# Side-chain swaps in a minibinder against a Kazal-type inhibitor

The target was the putative serine peptidase inhibitor, Kazal type 7, of *Nannospalax galili*.

Target sequence: MKIIAGLLLCTMTYCSSSEDTSHPLTTVDCSIYKKYPVVAIPCPIENLPVCGSDYITYGNKCKLCTESLRSNGKIQFLHEGHC

Starting binder sequence: SKLKELLKKARTLDKGVINEIRRVIRREFREKGFSEQEIYGFAYNVQEAADDGDADRVVVIVKTVIKLLN

All structures and binding changes described here were computed predictions, not laboratory measurements.

## Round 1: E38S and T64Q

Carrying E38S and T64Q, the binder was predicted to bind far worse than the starting design, which remained the baseline. E38, on binder helix 3, had hydrogen-bonded to target Y36, while T64, on helix 4, had rested against target P37 and A40. The variant could not be placed reliably. Serine may have been too short to reach the tyrosine, or glutamine too long for the threonine's site.

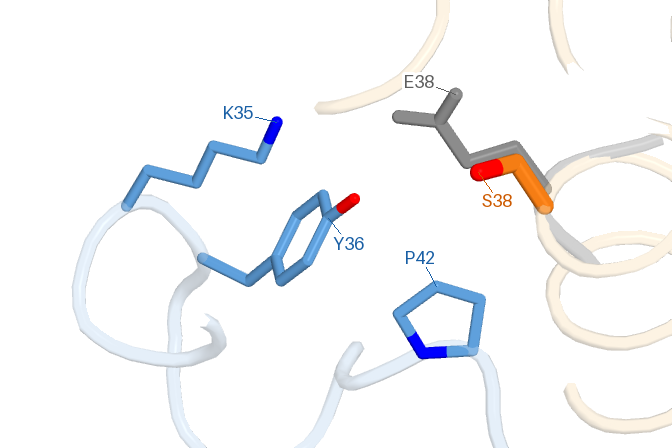
E38S overlaid on the earlier pose, with the old side chain gray, the new one orange and target K35, Y36 and P42 blue. The close-ups each come from a single predicted structure, whose polar contacts are dashed; the description keeps to bonds found in a majority of the models.

## Round 2: Y44F and R57M

Following Y44F and R57M, predicted binding was sharply reduced. Y44, on helix 3, had lain against target I45, and R57, on helix 4, had touched target V39 and hydrogen-bonded to its backbone. No dependable pose emerged. Methionine cannot donate that bond, a plausible cost, although the loss of the tyrosine hydroxyl may also have mattered.

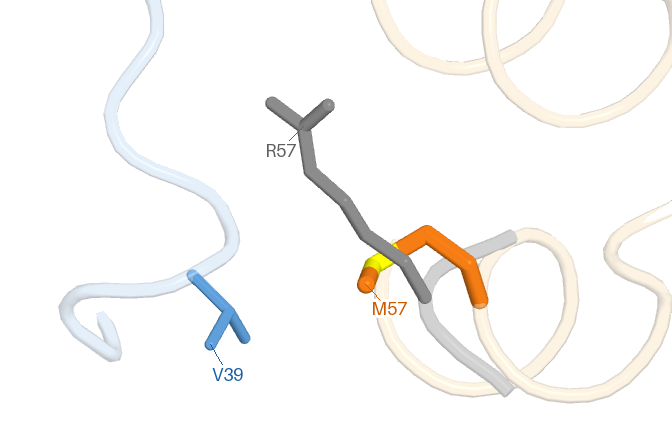
R57M beside target V39.

## Round 3: E38V and F42G

The model suggested that E38V and F42G left affinity far lower than before. F42, on helix 3, had covered target Y36, A40 and P42. The new arrangement was uncertain, but glycine offers no side chain to that surface and tends to loosen helices, while valine cannot reproduce the hydrogen bond from E38 to target Y36.

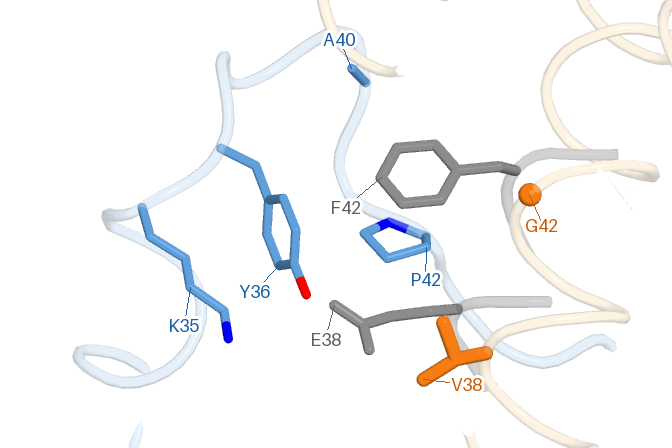
E38V and F42G overlaid on the earlier pose, with target K35, Y36, A40 and P42.

## Round 4: F42L, R57Q and I61E

Against the target, the F42L, R57Q and I61E variant was predicted to perform far worse than the baseline. I61, on helix 4, had shared target A40 with F42, and R57 had held neighboring target V39. Burying a carboxylate against alanine would probably be costly, but without a credible pose that effect could not be separated from losing the ring or the arginine.

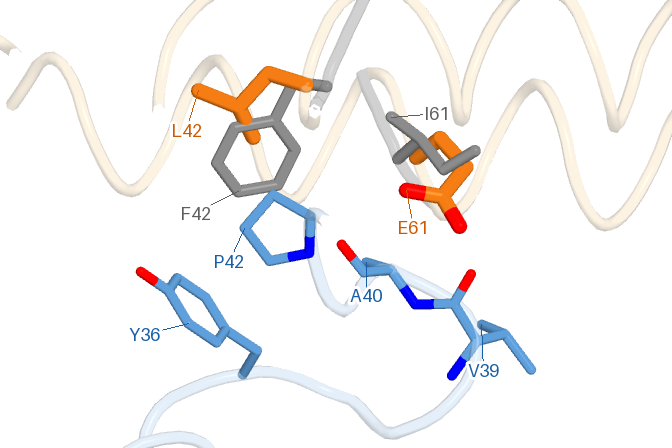
F42L and I61E overlaid on the earlier pose, with target Y36, V39, A40 and P42.

## Round 5: Q37L and E48D

Q37L and E48D were expected to make the design a much looser binder. On helix 3, Q37 had hydrogen-bonded to target Y33 and the backbone of target P42 while leaning on target P44, and E48 had formed a salt bridge with target K63. The variant's position was unresolved. Leucine lacks the amide behind the glutamine's bonds, a possible explanation, though the shorter acid was not tested alone.

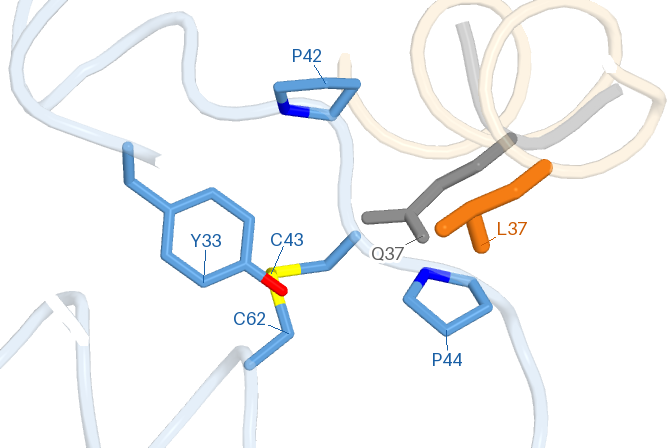
Q37L among target Y33, P42, C43, P44 and C62.

## Round 6: Q37M, F42M and Y44N

After Q37M, F42M and Y44N, the binder was predicted to bind more loosely. These swaps removed the amide facing target Y33 and the rings lying against target Y36, P42 and I45. Flexible methionines and a small asparagine may have matched that surface poorly, but the modelled complex was too uncertain to show their contacts.

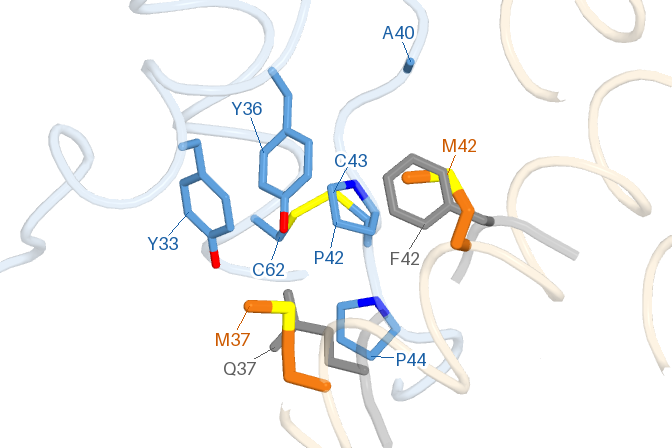
F42M and Q37M with target residues including Y33, Y36, P42 and P44.

## Round 7: Y44N, E48Q and L68M

With Y44N, E48Q and L68M, the binder was expected to bind worse than the baseline. N44 only grazed target I45, where tyrosine had packed, and Q48 kept just a marginal contact with target K63 in place of the salt bridge. M68, on helix 4, met target Y36 as leucine had. The loss therefore seemed to arise on helix 3, although no swap was isolated.

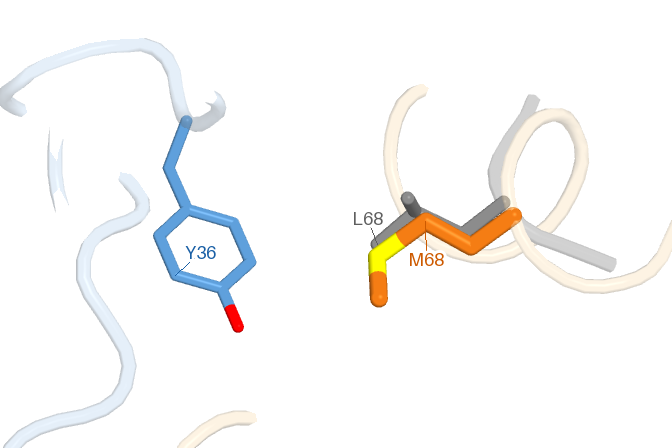
L68M beside target Y36.

## Round 8: F29M and A43P

Following F29M and A43P, computed binding was enhanced, and both swaps entered the baseline. Neither position 29, on helix 2, nor position 43, on helix 3, touched the target consistently before or after, so contacts did not explain the gain. Proline can bend a helix, and an indirect adjustment of the binding face was one possibility.

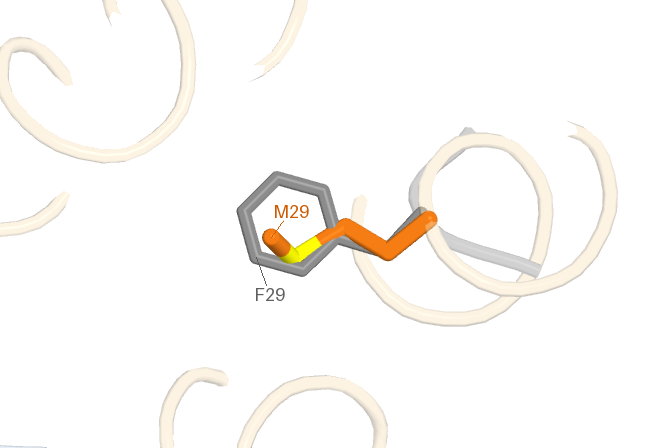
F29M, with no target residue near enough to be drawn.

## Round 9: F42Y and N45M

The model suggested that F42Y and N45M left affinity far below the new baseline. N45, on helix 3, had hydrogen-bonded to the target backbone at A40 and I41, beside the patch covered by F42. No reliable pose was found. Methionine removed an amide suited to exposed backbone, and tyrosine added a hydroxyl on a largely nonpolar surface; either could have been responsible.

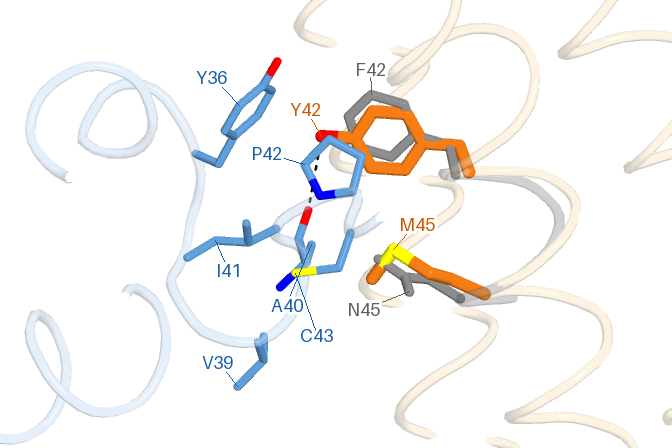
N45M and F42Y with target Y36 and V39 through C43.

## Round 10: E38F and L68V

The E38F and L68V variant performed worse than the baseline in the prediction. E38 had both touched and hydrogen-bonded to target Y36, whereas F38 lay against target Y36 and P42 without that bond. The shorter V68 scarcely reached target Y36. Binder F42 also lost this tyrosine, and R57 lost its bond to the target V39 backbone, suggesting that the new packing came at the expense of the surrounding fit.

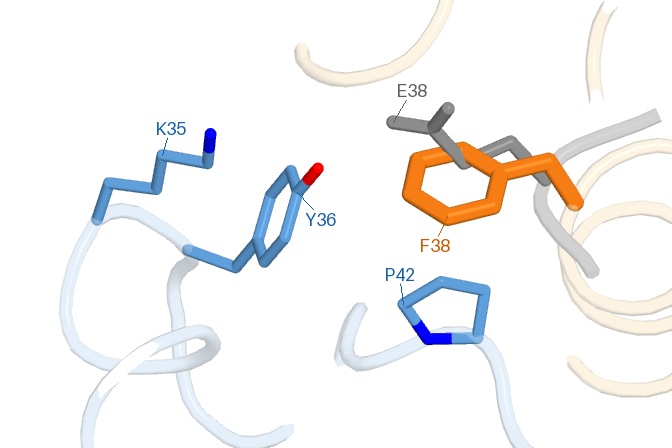
E38F with target K35, Y36 and P42.

## Round 11: E38L, F42Y and I61Y

E38L, F42Y and I61Y were predicted to produce a far looser binder than the baseline. The original residues had gathered around target Y36, A40 and P42, but their replacements could not be located with confidence. Leucine gave up the glutamate's hydrogen bonding, and the bulkier tyrosines may have crowded each other near target A40.

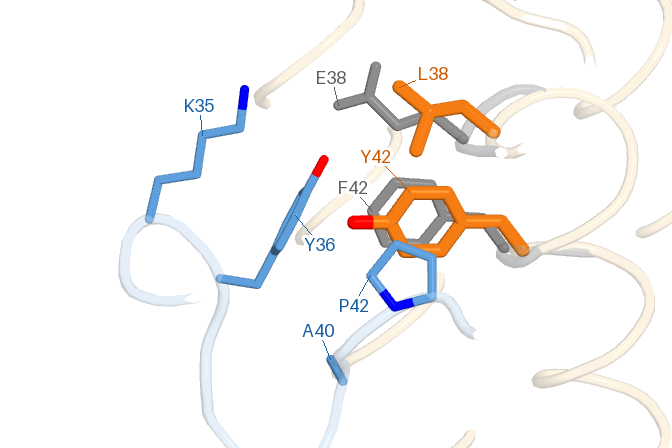
F42Y and E38L with target K35, Y36, A40 and P42.

## Round 12: Q37M, N45F and T64F

After Q37M, N45F and T64F, the binder was expected to bind much more loosely. Q37 and N45 had hydrogen-bonded to the target backbone, and T64 had fitted against target P37 and A40. The pose became uncertain. Nonpolar replacements may have left backbone groups without partners, and the phenyl rings may have been too large.

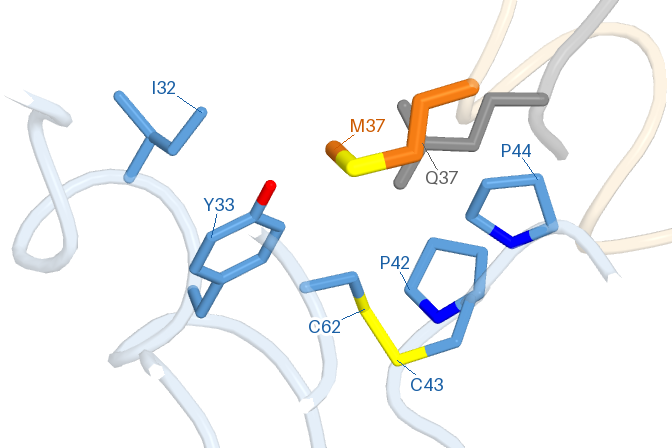
Q37M with target residues including I32, Y33, P42 and P44.

## Round 13: E36S and F42H

Carrying E36S and F42H, the binder was predicted to bind about like the baseline, and neither swap was kept. Binder position 36, on helix 3, had no lasting target contact in either form. H42 retained target Y36 and P42 but not A40, and N45 lost its bond to the target A40 backbone. A flat ring of similar size apparently sufficed, even a more polar one.

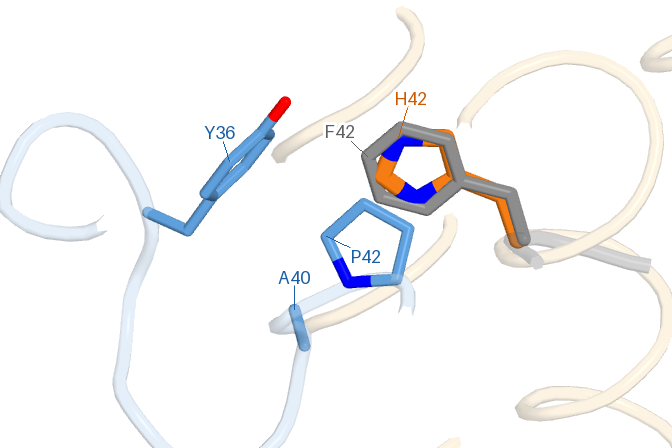
F42H with target Y36, A40 and P42.

## Round 14: V46I, D56E and K63M

Following the binder swaps V46I, D56E and K63M, predicted binding was enhanced, and all three were carried forward. Position 46, on helix 3, and positions 56 and 63, on helix 4, made no persistent target contact before or after. Elsewhere, E38 gained a salt bridge with target K35, while F42 lost its packing and N45 its backbone bond at target A40. The swaps may have shifted the fit indirectly, but none could be credited alone.

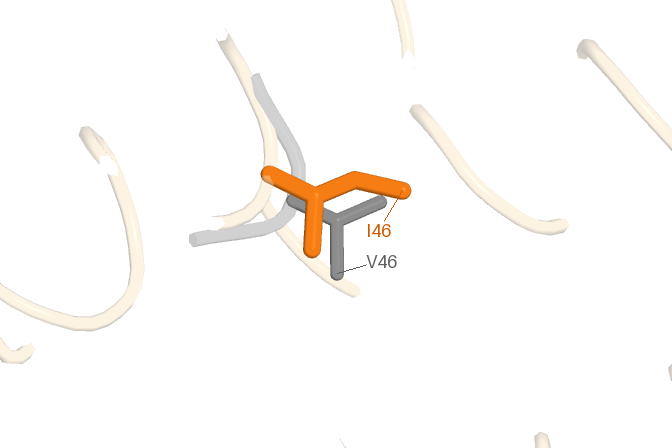
V46I, with no target residue close enough to appear.

## Round 15: F42I, Y44I and V60A

The model suggested that F42I, Y44I and V60A left affinity much lower than before. The rings had covered target Y36, P42 and I45, and V60, on helix 4, had nestled against target P37 and V39. No trustworthy pose remained. Since every replacement was nonpolar, size and shape seemed to matter beyond hydrophobicity alone.

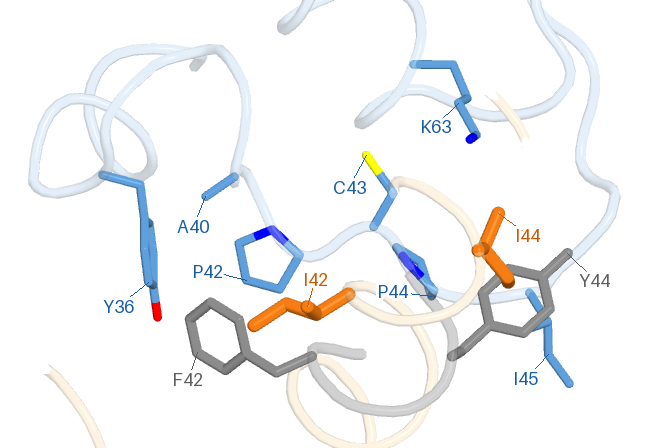
F42I and Y44I with target residues including Y36, P42, P44 and I45.

## Round 16: E48R and D52N

Against the target, the E48R and D52N variant was predicted to outperform the baseline, and so replaced it. The salt bridge to target K63 gave way to a close approach of like charges, while position 52, also on helix 3, still had no steady partner.

Binder Y44 gained packing against target P44, N45 moved its backbone bond from target I41 to C43, and R57 stopped packing against target V39 but kept its hydrogen bond. The rearrangement may have outweighed any repulsion. The salt bridge was evidently dispensable in this setting.

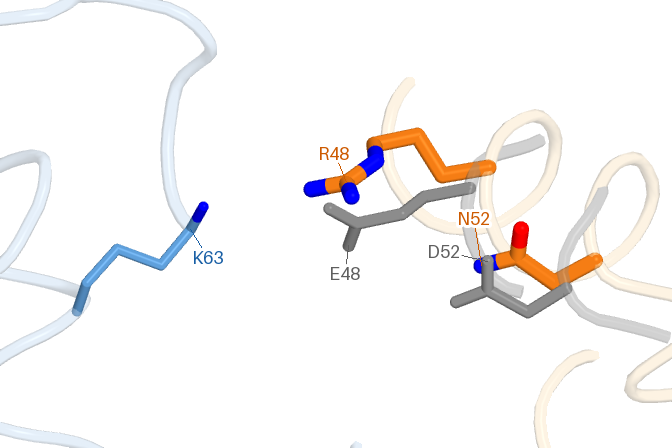
E48R and D52N with target K63.

## Round 17: Q37E and I61F

Q37E and I61F were expected to make the design a far looser binder. E37 kept the hydrogen bond to target Y33 but lost the target P42 backbone bond and the contact with target P44, plausibly because a carboxylate cannot donate as an amide does. F61 still met target A40, yet V60 lost target P37 and V39, and Y44 lost target P44. The larger ring may have propped helix 4 away.

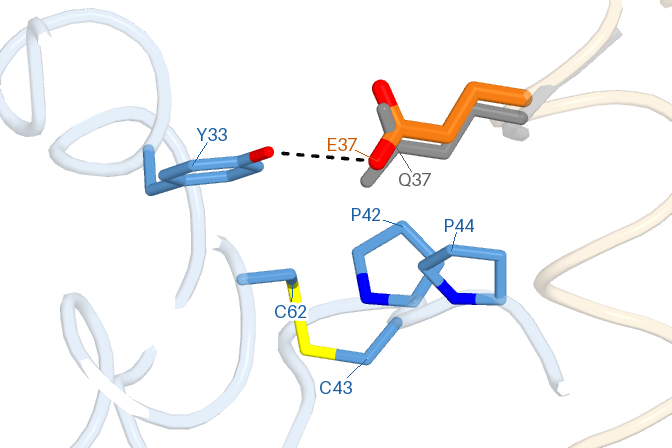
Q37E among target Y33, P42, C43, P44 and C62.

## Round 18: F42Y and I61G

After F42Y and I61G, the binder was predicted to bind far more loosely. F42 had rested on target Y36 and P42, and I61 on target A40; the variant had no well-defined placement. Glycine may have left a cavity and weakened helix 4. F42Y had accompanied a large predicted loss each time it appeared, though always alongside other swaps.

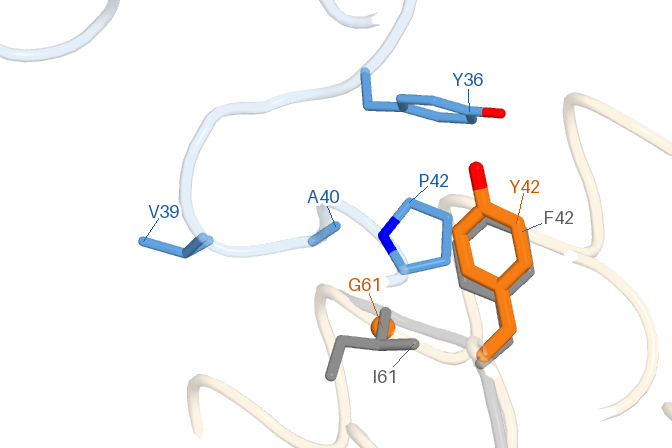
F42Y and I61G overlaid on the earlier pose, with target Y36, V39, A40 and P42.

## The resulting design

The best design came from round 16 and carried F29M, A43P, V46I, E48R, D52N, D56E and K63M. Its interface was modelled with confidence, and it was predicted to bind far better than the starting design.

Final binder sequence: SKLKELLKKARTLDKGVINEIRRVIRREMREKGFSEQEIYGFPYNIQRAADNGDAERVVVIVMTVIKLLN

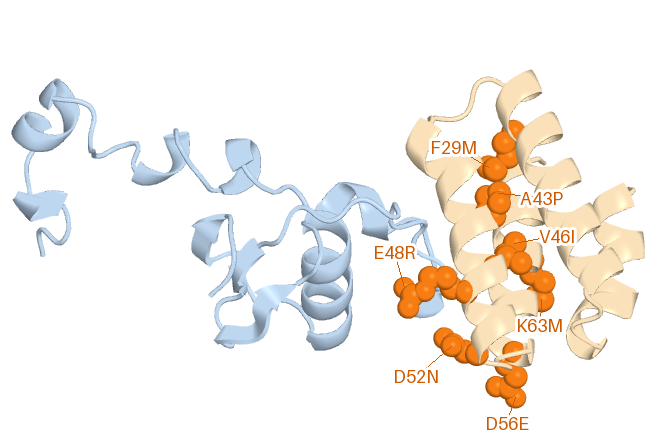
The final complex, with the target pale blue, the binder pale orange and side chains differing from the start as orange spheres.

## What the predictions favored

The predictions favored a binder that followed the target's proline-rich stretch from Y33 to I45. On helix 3, this meant amides at Q37 and N45 for the target backbone, an acid at E38 for target K35 and Y36, and flat rings at F42 and Y44 for target Y36, P42, P44 and I45. Histidine was tolerated at binder position 42. On helix 4, it meant a hydrogen-bond donor at R57, compact V60, I61 and T64 against target P37, V39 and A40, and enough nonpolar reach at L68 to meet target Y36.

The changes to avoid, inferred from combined swaps, were replacing the amides with nonpolar or acidic groups, removing the rings, placing tyrosine at position 42, and markedly resizing the helix 4 contacts. An acid opposite target K63 was not required. Every predicted gain kept the central side chains intact and came from swaps around them, mostly at positions with no steady target contact.